# Reading a minibinder interface on a DUF1579 protein

The starting design is a helical minibinder of 72 residues that sits against the strands and loops of a bacterial DUF1579 domain-containing protein.

Target: MTNNQTLEIPKVHFDNNGDLVIVASTTSSKDDFDFFQGKWSLKNRKLKSRLDNCNEWEEFESTQEMYKILNGIGNIDNFLATFDGQPFEGMSMRLFNPKTKLWSIYWADSTTGKLDPPVLGSFEDKVAHFFTKDTFNGKEILVVFRWDARNKQNPVWSQAFSDDNGDSWEWNWYMYFSKFDK

Starting design: MSLEELEEFYERVLGLQEHSNNFREFDKLAKEFKRRVEESGISEEDKERLMEIVSQLRSAFQGKDMRAGHSQ

Predicted structure:
Amino acid sequence: MTNNQTLEIPKVHFDNNGDLVIVASTTSSKDDFDFFQGKWSLKNRKLKSRLDNCNEWEEFESTQEMYKILNGIGNIDNFLATFDGQPFEGMSMRLFNPKTKLWSIYWADSTTGKLDPPVLGSFEDKVAHFFTKDTFNGKEILVVFRWDARNKQNPVWSQAFSDDNGDSWEWNWYMYFSKFDK
Amino acid sequence: MSLEELEEFYERVLGLQEHSNNFREFDKLAKEFKRRVEESGISEEDKERLMEIVSQLRSAFQGKDMRAGHSQ
Repeated sequence: MTNNQTLEIPKVHFDNNGDLVIVASTTSSKDDFDFFQGKWSLKNRKLKSRLDNCNEWEEFESTQEMYKILNGIGNIDNFLATFDGQPFEGMSMRLFNPKTKLWSIYWADSTTGKLDPPVLGSFEDKVAHFFTKDTFNGKEILVVFRWDARNKQNPVWSQAFSDDNGDSWEWNWYMYFSKFDK
Repeated sequence: MSLEELEEFYERVLGLQEHSNNFREFDKLAKEFKRRVEESGISEEDKERLMEIVSQLRSAFQGKDMRAGHSQ
């Protein structure tokens, strides 16, 4: 079994303009999300409040169904949940750039109708970290997504925020996947 | 409850949506607002208007809360 060092967030690098420098792993490929094809049930664990020392979590269920597009260099899924009888839908779309070997992950949801800027990263040893800059409550932050696909039947997606340029991270959302069971 | 009192309550809900990072706290207040609107004696037109605006606030907050790693 791989040790926990593969789950550690890689050191964040910035160029002279202060922009994130994201370099793909040497093993990154267009097939890296193939494990995720199909329909999934999710157990969500999400902090009730982020970047304010909250220790209270909420839990809810959702589903996703992923399929490949663009002859295999892309994929798309929908995130479906219901909150107090009100439907919520998100969409993730992922594109592989064969020149850089980076994956770009895009999000849109049923509340806005706008496609968000991408989060960039790659897989190494069945674990991927994706990064972007963002703004949260008027403050510049870094965001990391982690895909832990070391167990392809039960992968885990998680999200962390940093408000100190990657020196420390608050993990604030976990999605635990299992194959959809009718 | 009068329309004026409900509109003052709505301002509290709006303030929480604008300044809170905690969707559960907001949603609790929004649900209480909806309950008081439903139980009030105001016109059905005013009930529909107040219900619609708080539902729009809830949807906007939920989108912000459920957004994964995106800049504004």

On the binder's third helix, M66 nestles among target aromatics F60, F79, F83, F88 and W173, while D65 pairs with target K46 and R50. The tail and the loop around binder N21 also touch the target. Every structure and binding effect here is computed, not measured. Each step mutates the incumbent, the best binder so far.

## G63H and R67H

G63 grazes target D109 and T111, and R67 forms a salt bridge with target D116. What happens if both become histidine?

Predicted binding is about the same, so the start remains the incumbent. The variant cannot be placed reliably, leaving no contacts to interpret.

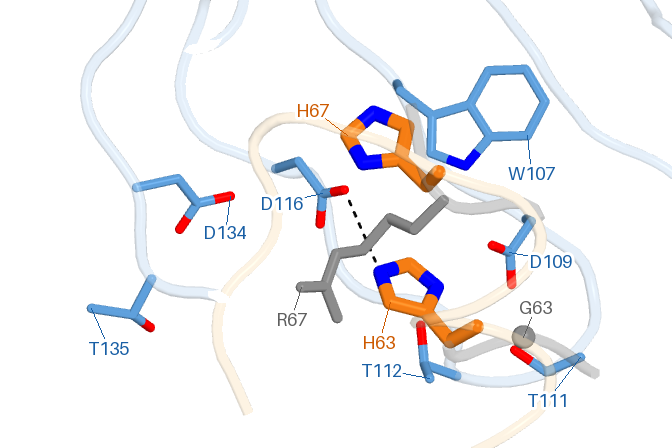
G63H and R67H near target D109, T111 and D116, with old side chains gray, new ones orange and target residues blue. The close-ups each come from a single predicted structure, whose polar contacts are dashed; only those that persist from model to model count as bonds in the text.

## S59V

S59, on the third helix, only brushes target T111. What does valine do here?

The modelled interaction gets much stronger, and this becomes the incumbent. V59 rests against target Q86 and F88, probably because a small hydrophobic group suits that aromatic surface better than a hydroxyl. The pose also shifts: binder F23 gains a backbone hydrogen bond with target K48, and binder N21 leaves target S49 and R50 for N137.

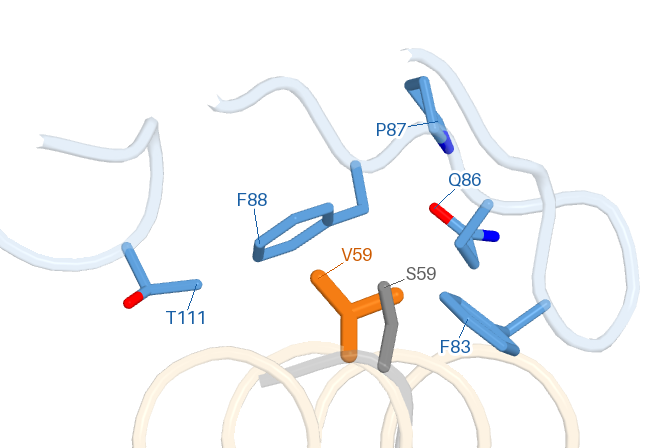
S59V near target F83, Q86 and F88, with the old binder laid onto the new pose.

## H70Y

In the tail, H70 lies against target D116, and its backbone hydrogen-bonds to target D134. How does tyrosine compare?

Predicted binding hardly moves, and H70 stays. Y70 merely skims target D134, suggesting that the histidine's contacts contribute little.

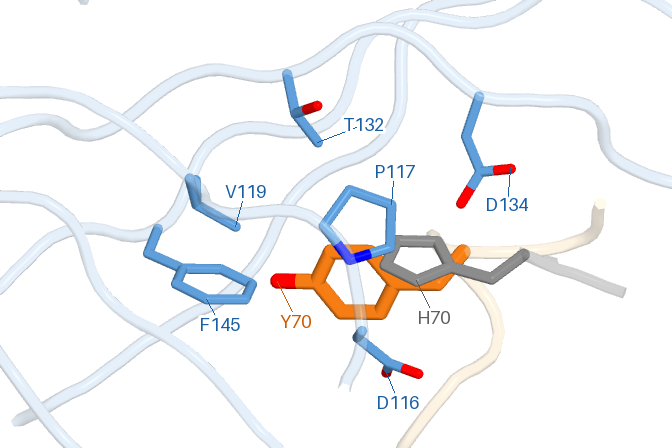
H70Y near target D116 and D134.

## F23L and A68I

F23, on the second helix, contacts target K48 and E58; tail residue A68 lightly touches target R50, D134, T135 and F161. What follows from leucine and isoleucine, respectively?

The variant is a far poorer predicted binder and is dropped. With no dependable pose, the contacts cannot explain the loss or assign it to either mutation.

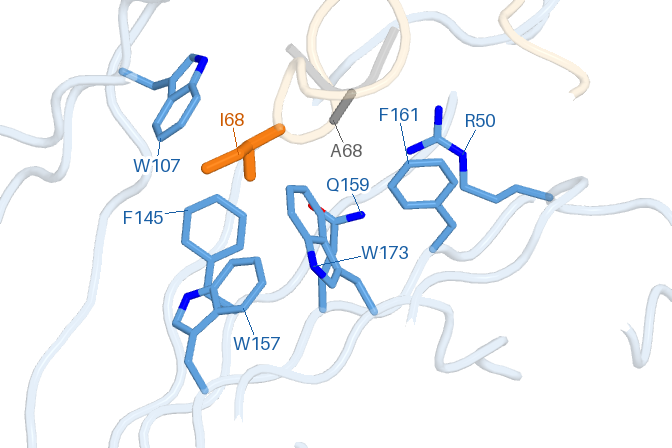
A68I near target R50, F145 and F161.

## K34R

K34, on the second helix, makes a salt bridge to target D84. Does it matter if arginine supplies the charge?

The predicted effect is neutral, and the incumbent stands. R34 keeps the bridge and adds packing against the same aspartate, so either cation seems to serve.

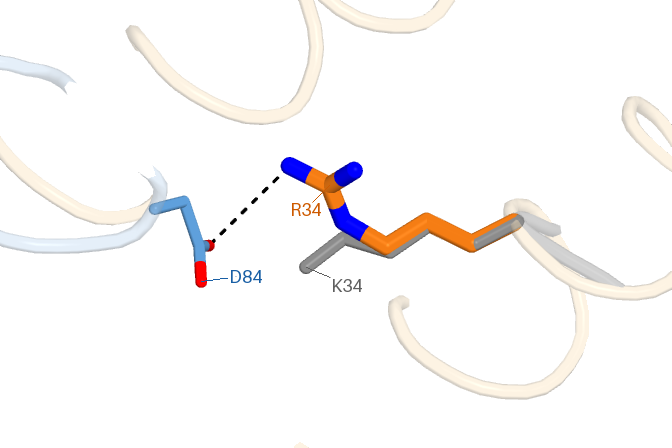
K34R beside target D84.

## G63K and D65Y

G63 skims target F88, D109 and T111. D65 pairs with target K46 and contacts R50, though it lies near the target's negative E58. How do lysine at 63 and tyrosine at 65 fare?

Together they are predicted to weaken binding greatly, and neither is kept. No reliable pose emerges. Crowding or the missing negative charge could be responsible, but both are conjecture.

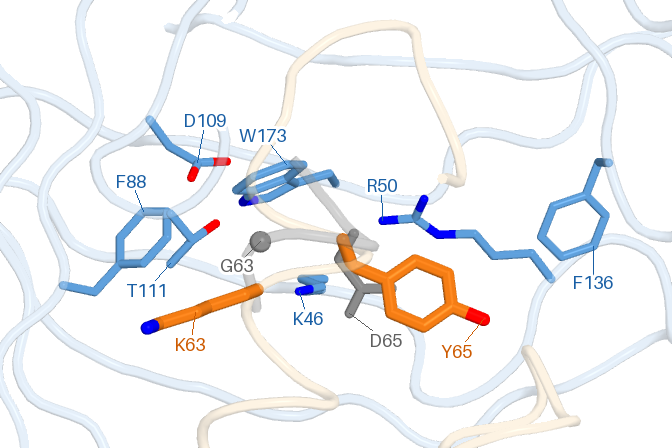
G63K and D65Y near target K46, R50, F88 and D109.

## R58I and A68I

Third-helix R58 touches target F83 and bridges to target E58, but sits near the target's positive K46. A68 makes only glancing contacts. What if both become isoleucine?

The predicted effect is positive, and both are carried forward. I58 leans on target D84, while I68 meets target D116, V143 and F145 and forms a backbone hydrogen bond to D116. Binder S55 and Q62 gain hydrogen bonds to target D84 and E58, respectively. Reduced repulsion and better hydrophobic burial may both contribute, although A68I's earlier pairing with F23L suggests that context matters.

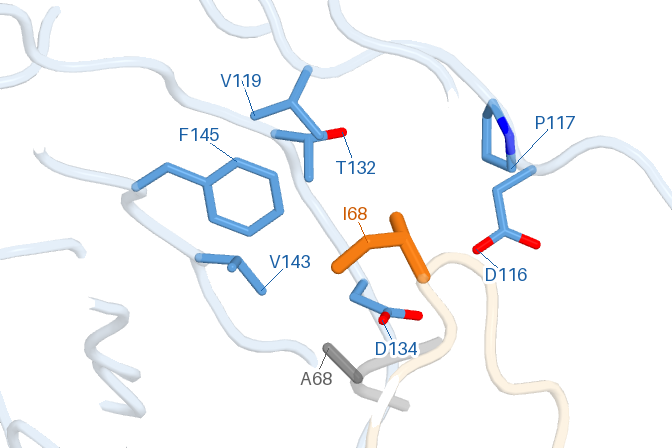
A68I near target D116, V143 and F145, with the old binder laid onto the new pose.

## F23L and A60L

F23 pairs its backbone with target K48 and touches target E58, while third-helix A60 grazes target T111. What does leucine at both positions bring?

The modelled interaction is essentially unchanged, so neither is adopted. L23 preserves those contacts, and L60 settles against target T111. The ring at 23 appears dispensable in this setting.

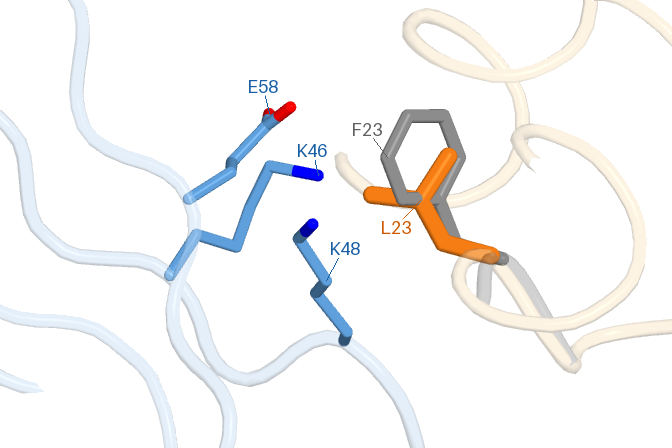
F23L near target K46, K48 and E58.

## Q62R and I68S

Third-helix Q62 hydrogen-bonds to target K46 and E58, and I68 covers target V143 and F145. Where do arginine at 62 and serine at 68 lead?

This variant is expected to be a weaker binder, and the incumbent holds. R62 bridges to target E58 but brings positive charge near target K46, while S68 loses the hydrophobic patch. Either change could account for the decline.

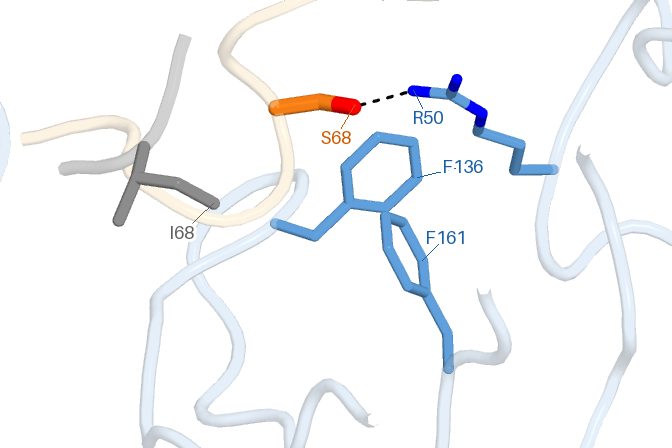
I68S near target R50, F136 and F161, with the old binder laid onto the new pose.

## R67P

R67 now forms salt bridges with target D109 and D116 and hydrogen bonds with target T112 and K114. How does the tail respond to proline?

The modelled interaction gets weaker, so R67 stays. P67 lies instead against target F145, W157 and W173, and binder M66 loses contact with target F60 and F79. The new packing apparently cannot repay the lost polar network and the disturbance to its neighbours.

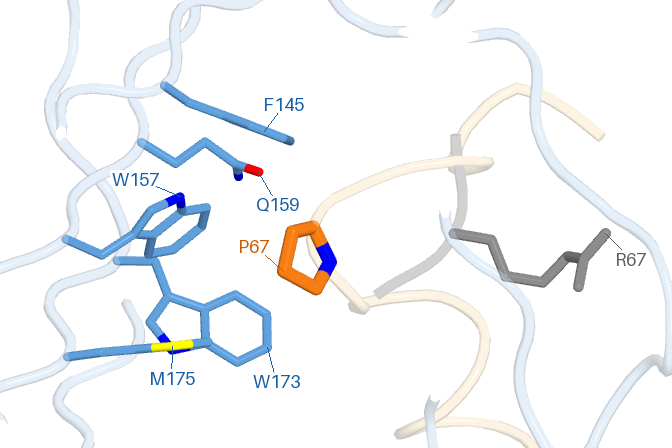
R67P near target F145, W157 and W173, with the old binder laid onto the new pose.

## Q72H

The terminal Q72 has no lasting contact with the target. What does histidine make of this position?

Predicted binding stays level, and the mutation is left behind. H72 finds no stable partner either, perhaps because the chain end is mobile.

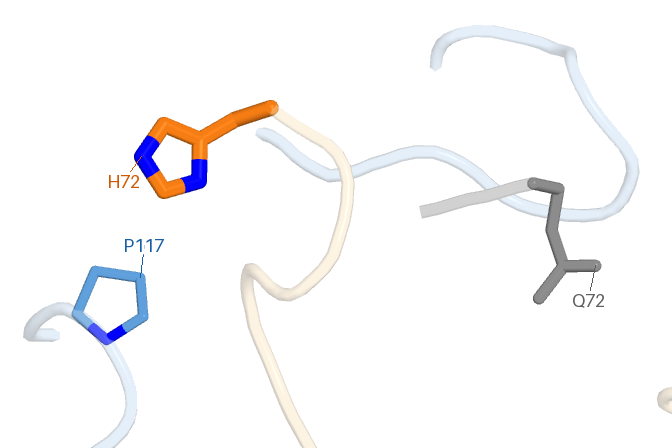
Q72H near target P117, with the old binder laid onto the new pose.

## K34Q

K34 still pairs with target D84. What happens when glutamine removes the charge?

Little changes in predicted binding, and K34 remains. Q34 hydrogen-bonds to the same aspartate, so a polar contact seems as useful as a salt bridge here.

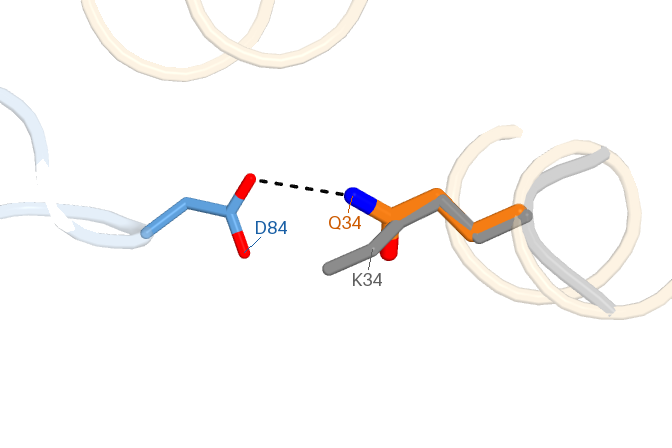
K34Q beside target D84.

## L14K and E38K

Neither L14, on the first helix, nor E38, on the second, touches the target consistently. What comes of making both lysine?

The predicted effect is negligible, and the incumbent stays. Both lysines remain outside the interface, which probably explains the indifference.

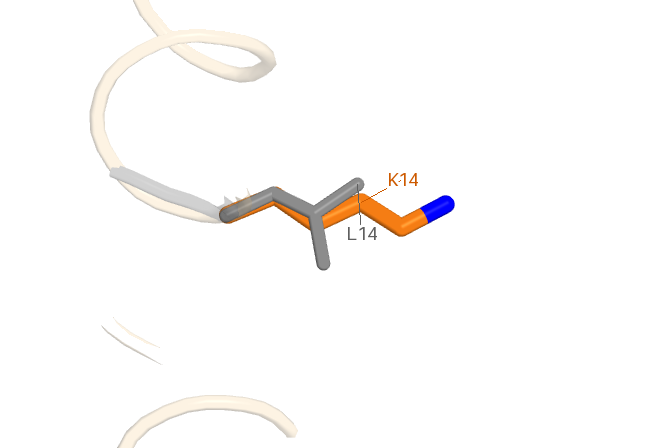
L14K, with no target residue close enough to draw.

## N21F and V59M

N21 touches target F136 and hydrogen-bonds to target N137; V59 sits against target F83, Q86 and F88. How do the larger phenylalanine and methionine compare?

A much weaker binder is expected, and both are discarded. F21 contacts the same residues without the hydrogen bond, and M59 keeps valine's partners while reaching target T111. A lost polar bond or a poorer fit may be at fault, but the pair cannot be separated.

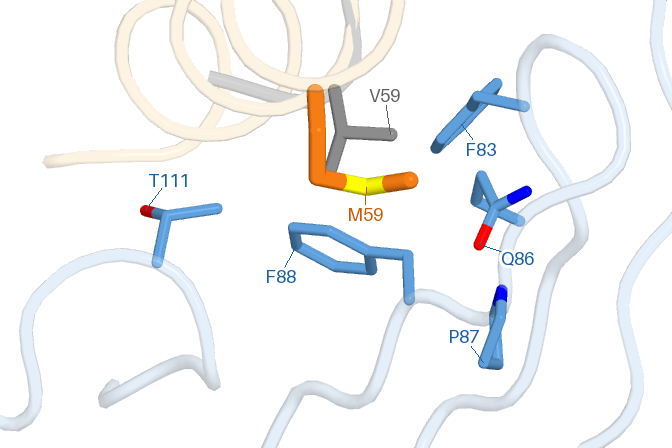
V59M near target F83, Q86, F88 and T111.

## N22Y and F23L

Loop residue N22 hydrogen-bonds to target S49, beside F23's backbone pairing with target K48. What do tyrosine at 22 and leucine at 23 do together?

The predicted effect is strongly negative, so the incumbent remains. Y22 has no settled partner, L23 loses the backbone bond, and binder S20 replaces N21 in bonding to target N137. Since F23L is tolerated alongside A60L, suspicion falls on N22Y or the combination.

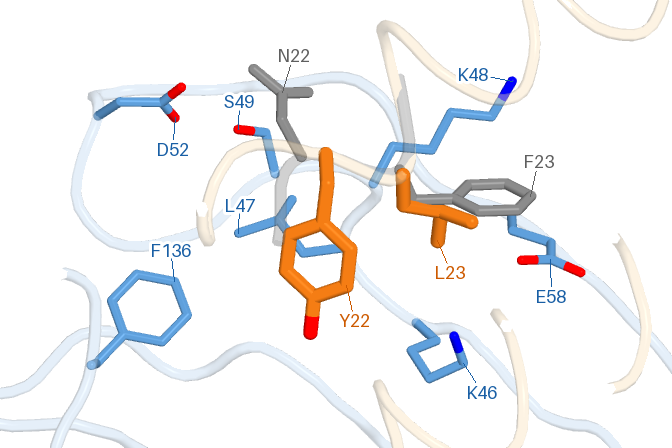
N22Y and F23L near target K48, S49 and E58.

## A60L

A60 just reaches target T111. What does leucine do there on its own?

It gives a comparable predicted binder and is not retained. L60 again rests on target T111, a contact that seems to offer little.

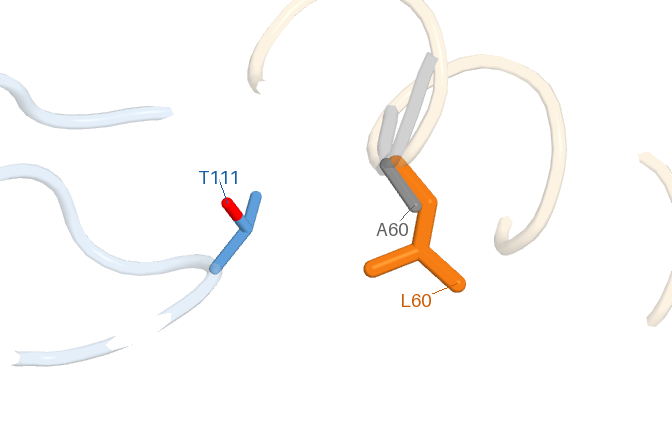
A60L beside target T111.

## N21I and V59Q

N21 bonds to target N137, and V59 meets target F83, Q86 and F88. What if 21 becomes nonpolar isoleucine and 59 polar glutamine?

The pair is predicted to weaken binding sharply and is set aside. The pose is too uncertain to show why. Isoleucine lacks a hydrogen-bonding side chain, and glutamine may suit the aromatic surface poorly, but neither is tested alone.

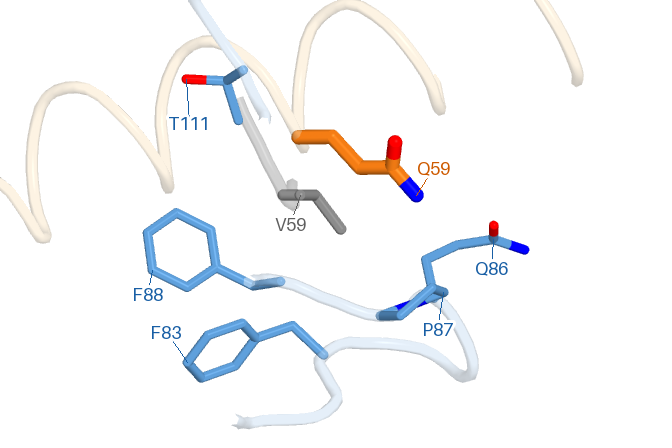
V59Q near target F83, Q86 and F88.

## I68L

I68 lies against target D116, V143 and F145. Does moving its side-chain branch, as in leucine, matter?

The modelled interaction holds steady, and I68 stays. L68 keeps the backbone bond and the contact with target V143, exchanging target F145 for P117, T132 and D134. The site seems to accept either hydrophobic shape.

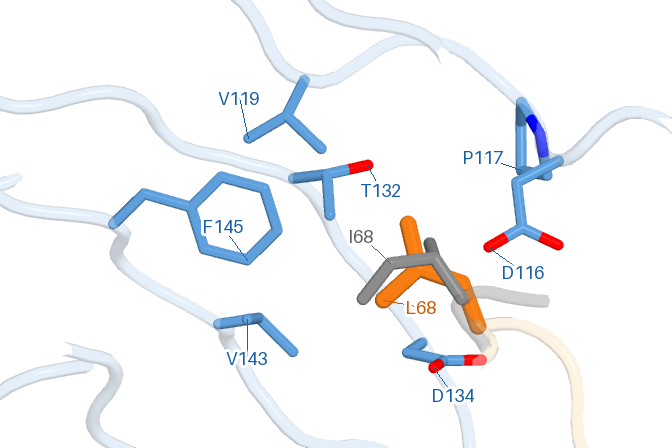
I68L near target D116, P117, V143 and F145.

## The resulting design and what the target wants

The best design overall carries R58I, S59V and A68I. It is a far better predicted binder than the start, with a confidently modelled interface.

Final design: MSLEELEEFYERVLGLQEHSNNFREFDKLAKEFKRRVEESGISEEDKERLMEIVSQLIVAFQGKDMRIGHSQ

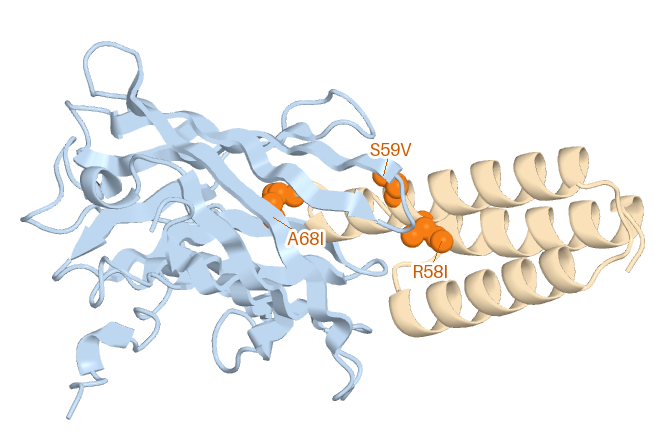
The final complex, with the target pale blue, the binder pale orange and side chains that differ from the start as orange spheres.

The predictions favor a compact hydrophobic residue at binder position 59, against target F83 and F88; valine there is the only mutation that helps when tested alone. Nearby, binder M66 fills the aromatic cluster, though it is never varied. Isoleucine at 58 is favored jointly with isoleucine at 68, where leucine serves about equally.

Around this core, the favored designs keep polar partners: binder R67 for target D109 and D116, binder Q62 and D65 for target K46, and binder N21 and N22 for target N137 and S49. The backbone at binder positions 23 and 24 pairs with target K48. Binder positions 14, 34, 38, 60, 70 and 72 appear indifferent to the substitutions tried.

The predictions argue against proline at 67. On the less certain evidence of paired mutations, they also discourage longer side chains at 59, bulky replacements for the loop asparagines, G63K with D65Y, and Q62R with I68S, while F23L is risky in some combinations. Extra contact alone does not ensure stronger predicted binding, especially when it costs hydrogen bonds or salt bridges.